User: How can a binder grip a surface where acidic side chains lie beside oily and aromatic ones? That is the problem at this largely helical site on a thioredoxin family protein from Paraburkholderia.

The target is: MKLTRMMPSALAALLFSMTAFAGTTAPFDQKMFDDLAHTGKPVIISVRAPWCPICKVQVPVEDSVMKSDAFKDVTLMTVDFDSQKDILKELNVSKQSAILVYKSGREVGRSIGDKNKDSIETLMKKAI

The starting nanobody is: QVQLQESGGGLVQAGGSLRLSCAASGIDLSSYIMAWYRQTPGKQRERIAIILLSGIIDYVDSVKGRFTISRDDAKNTMYLQMNSLIPEDTAVYYCNLGRHRPSGRSEFWGRGTQVTVSS

Reply: Covering a charge strips away its water, so a binder must offer something in return. Every structure and binding effect here is computed rather than measured. Numbering runs sequentially along each chain, not by an antibody scheme.

User: Could you check whether R101E, in the binder's CDR3, gives the target a stronger partner than the starting design?

Reply: No, it is predicted to give a weaker one. R101 lies against target Q30 and forms a salt bridge with target E90. Glutamate loses those contacts and puts a negative charge near E90, which probably repels it.

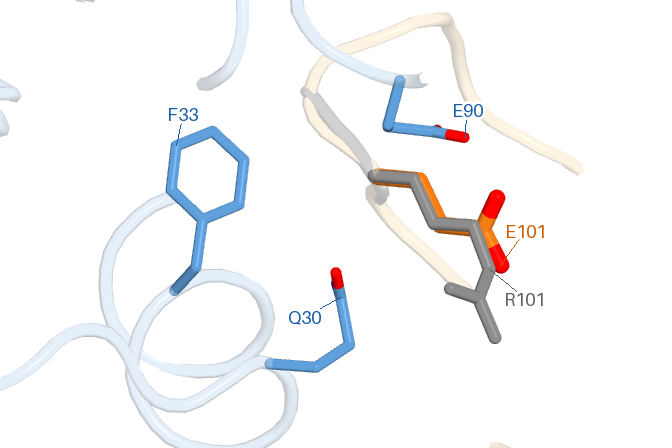
R101E beside target Q30, F33 and E90, with the old side chain gray, the new one orange and target residues blue. Only one of the repeated predictions is pictured each time, with dashes for its possible hydrogen bonds; only those that persist from model to model count as bonds in the text.

User: Is it true that the G98S variant, also in CDR3, binds more poorly than the starting design?

Reply: No, predicted binding is comparable. Glycine only grazes target D34 and H38. Serine adds a hydrogen bond to H38 without evident benefit, so the swap is not kept.

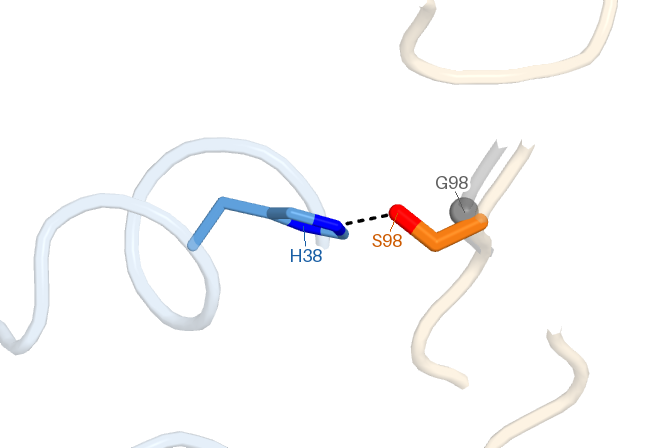
G98S beside target H38.

User: Is the effect of L52P, in CDR2, on affinity positive, negative or null?

Reply: Strongly negative, by prediction. Leucine rests against target D35 and T39, while proline reaches only D35. Binder G55 gains a backbone hydrogen bond to D35, but lost packing and proline's rigidity may outweigh it.

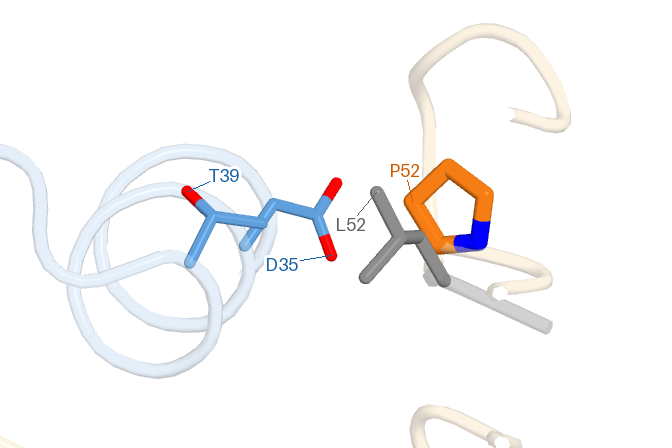
L52P beside target D35 and T39.

User: How would binding shift if CDR3 took on H100E and S103Y?

Reply: It is expected to weaken greatly. H100 hydrogen-bonds through its backbone to target Q30 and D34 and nestles against D34, A37, H38 and G105, while S103 hydrogen-bonds to target E90. The variant cannot be placed reliably, so its contacts are unknown and neither swap can be singled out.

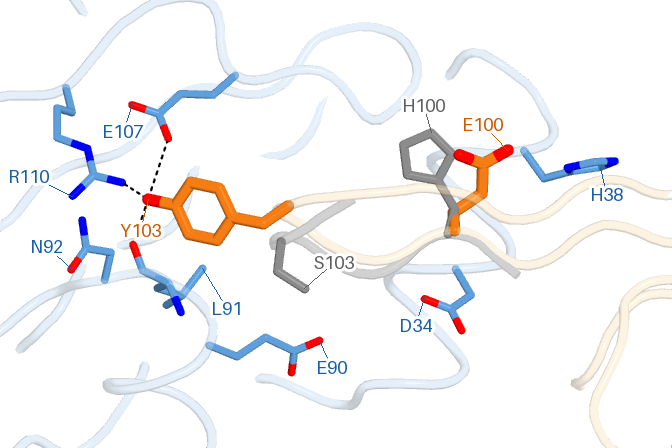
H100E and S103Y with target residues including D34, H38 and E90.

User: Is the L53P variant, in CDR2, worse at binding than the starting design?

Reply: Yes, far worse in the model. Proline still touches target K31 and D34, but lacks the amide hydrogen that leucine's backbone donates to D35, a likely cause. Neighbouring binder residues also gain packing against target H38 and lose some against D35 and T39.

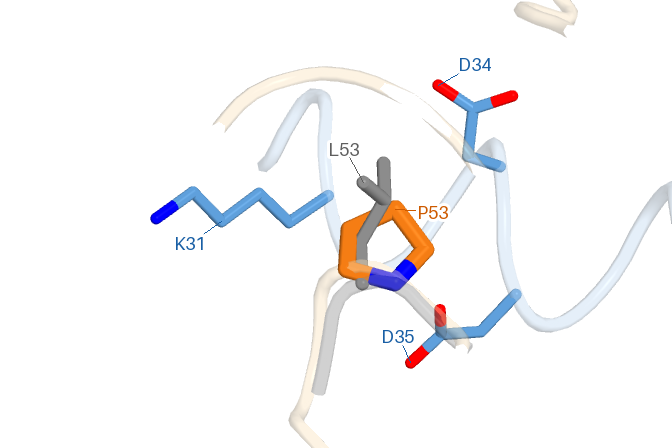
L53P beside target K31, D34 and D35.

User: Say whether P102W, in CDR3, raises binding.

Reply: It doesn't; it lowers predicted binding sharply. Binder P102 sits in a hydrophobic patch formed by target F28, F33, I87, L91 and Y102. With tryptophan, no trustworthy arrangement emerges. The compact proline may suit the patch or hold the loop in shape.

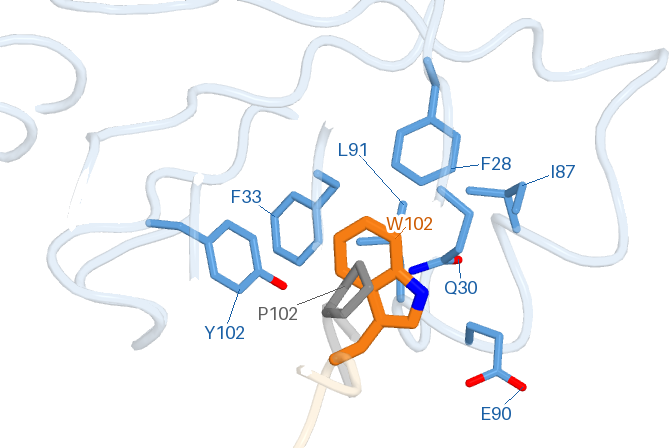
P102W with target residues including F28, F33, L91 and Y102.

User: Does pairing H100V with P102W give the target a stronger partner than the starting design?

Reply: No, a weaker one, as computed. Valine keeps contact with target A37 and H38, but the backbone bonds to Q30 and D34 disappear. Tryptophan here occupies the hydrophobic patch and hydrogen-bonds to target E90, so size alone does not exclude it. Binder R101 gains a salt bridge to target D34, while R101 and S103 each lose some contact with E90.

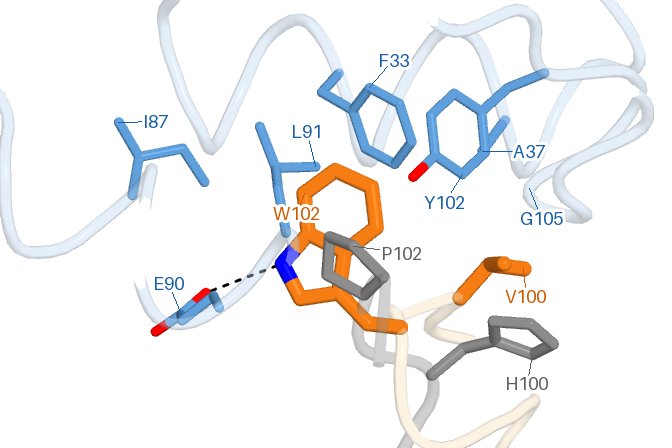
H100V and P102W with target residues including F33, A37, E90 and L91.

User: My colleague thinks the S103H variant binds more poorly than the starting design. Is that true?

Reply: Yes, the prediction agrees. Serine hydrogen-bonds to target E90 through its backbone and hydroxyl, whereas histidine merely leans on it. Binder R101 also loses its packing there, suggesting a looser hold around this glutamate.

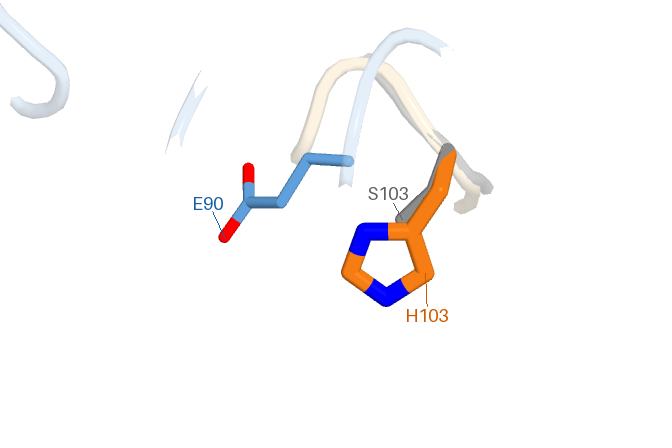
S103H beside target E90.

User: Is the combined effect of G98L and S103G positive, negative or null?

Reply: The computed effect is negative. Leucine, like the glycine before it, only brushes target D34 and H38. G103 keeps the backbone bond to target E90 but has no hydroxyl to offer. Elsewhere, the binder gains contacts with H38 and loses packing against D35 and T39, so the cause is hard to isolate.

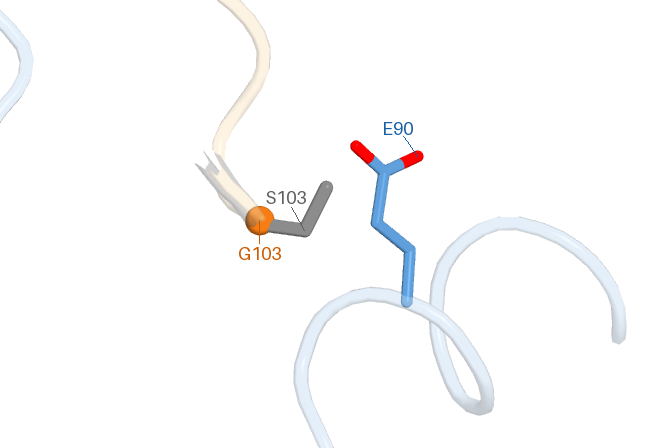
S103G beside target E90.

User: How would binding shift with S54R in CDR2 and P102K in CDR3?

Reply: It would likely weaken greatly, the model says. Arginine keeps serine's backbone bond to target D35, replaces the hydroxyl's bond with a salt bridge, and reaches K31 and M32. Lysine leaves most of the hydrophobic patch, touching only target E90 and L91. The binder shifts, and H100 loses its backbone bonds. A charge probably suits that patch poorly, though neither swap is tested alone.

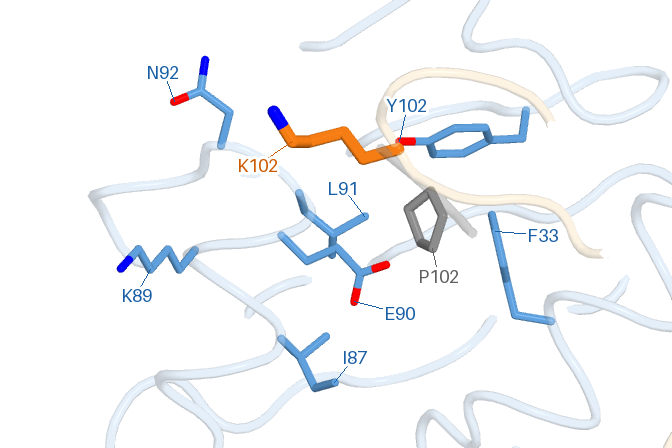
P102K with target residues including F33, E90, L91 and Y102.

User: Is the R101I variant worse at binding than the best design so far?

Reply: Yes, it is predicted to be worse, so the starting design still leads. Isoleucine preserves packing against target Q30 and E90 but cannot form the salt bridge, which suggests that arginine's charge matters.

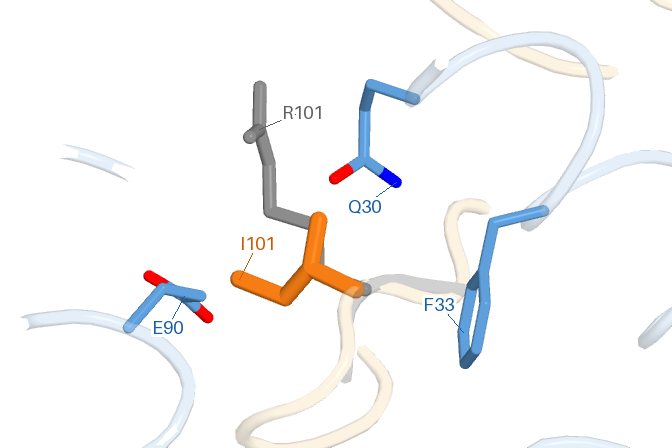
R101I beside target Q30, F33 and E90.

User: Say whether G98V together with H100Y raises binding.

Reply: It does in the prediction, and both swaps are carried forward. Tyrosine retains the backbone bonds to target Q30 and D34, gives up G105, and adds packing against F33 and a hydrogen bond to H38. Valine just skims H38, and binder framework residue R47 gains a hydrogen bond to that histidine. Tyrosine's contacts offer a plausible explanation, but the credit belongs to the pair.

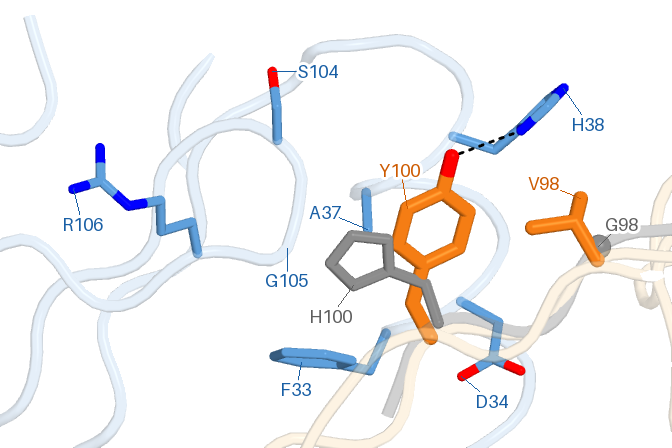
G98V and H100Y with target residues including F33, D34, A37 and H38.

User: Could you check whether adding L53R and P102Y makes a stronger partner than this new best design?

Reply: No, a roughly equivalent one by prediction, so the pair is not kept. Arginine adds a salt bridge to target D34 and retains the backbone bond to D35. Tyrosine lies against target E90, L91 and N92, losing proline's contacts with target F28, F33 and Y102. A gain and a loss may be cancelling.

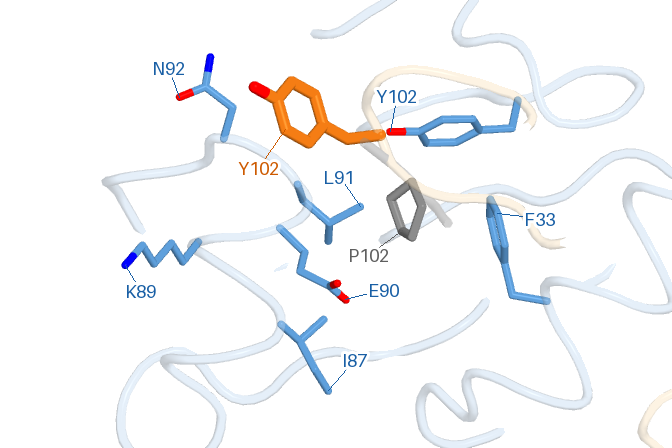
P102Y with target residues including F33, E90, L91 and N92.

User: Is it true that the R101L variant binds more poorly than the best design so far?

Reply: Yes, modelled binding is weaker. Leucine still rests against target Q30 and E90, but loses arginine's hydrogen bond to Q30 and salt bridge to E90. As with isoleucine, packing alone seems insufficient.

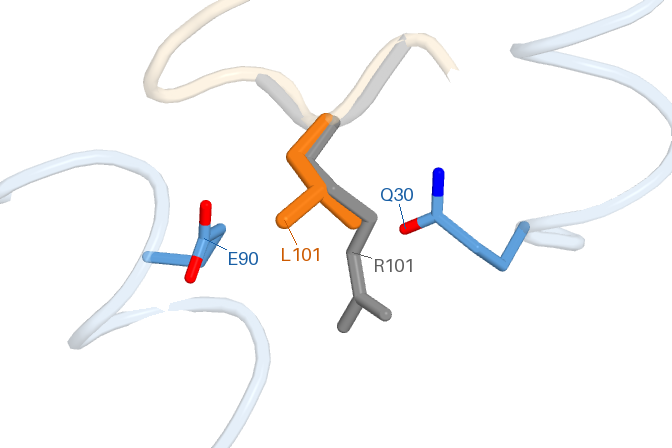
R101L beside target Q30 and E90.

User: Is the effect of adding only L53R to the best design so far positive, negative or null?

Reply: The predicted effect is positive, and the swap is kept. Arginine preserves leucine's packing against target K31 and D34 and its backbone bond to D35. It adds packing against D35 and a salt bridge to D34, which probably explain the gain. This also implies that P102Y cancels the benefit when the two are combined.

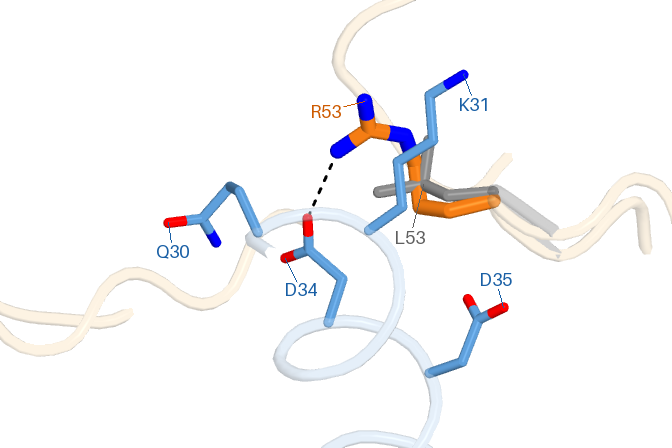
L53R beside target Q30, K31, D34 and D35.

User: Which design is best overall?

Reply: The one carrying L53R, G98V and H100Y. It is predicted to bind far better than the start, with a confidently modelled interface.

Its sequence is: QVQLQESGGGLVQAGGSLRLSCAASGIDLSSYIMAWYRQTPGKQRERIAIILRSGIIDYVDSVKGRFTISRDDAKNTMYLQMNSLIPEDTAVYYCNLVRYRPSGRSEFWGRGTQVTVSS

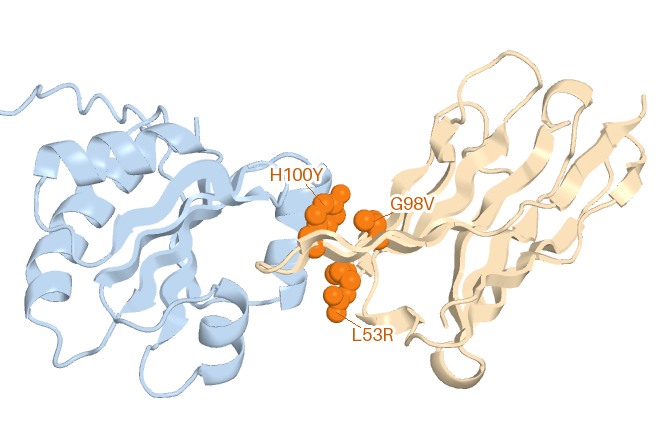
The whole final complex, with the target pale blue, the binder pale orange and the side chains changed by L53R, G98V and H100Y as orange spheres.

User: What does this target want from a binder?

Reply: The predictions favor positive charges facing its acids: binder R53 at target D34, and binder R101 at target E90. In CDR2, they favor leucine at 52 and backbone hydrogen bonds from 53 and 54 to target D35.

In CDR3, they favor Y100, introduced together with V98, lying against target F33 and H38 with its backbone bonded to Q30 and D34. Compact, nonpolar proline at 102 suits the hydrophobic patch. Serine remains preferred at 103, although it only touches target E90 in the final model, so its hydrogen bonds may not be the whole reason.

They disfavor proline at 52 or 53, acidic or purely hydrophobic side chains at 101, and bulky replacements at 102 or 103. Glutamate at 100 and lysine at 102 also look risky, though that evidence comes only from paired swaps.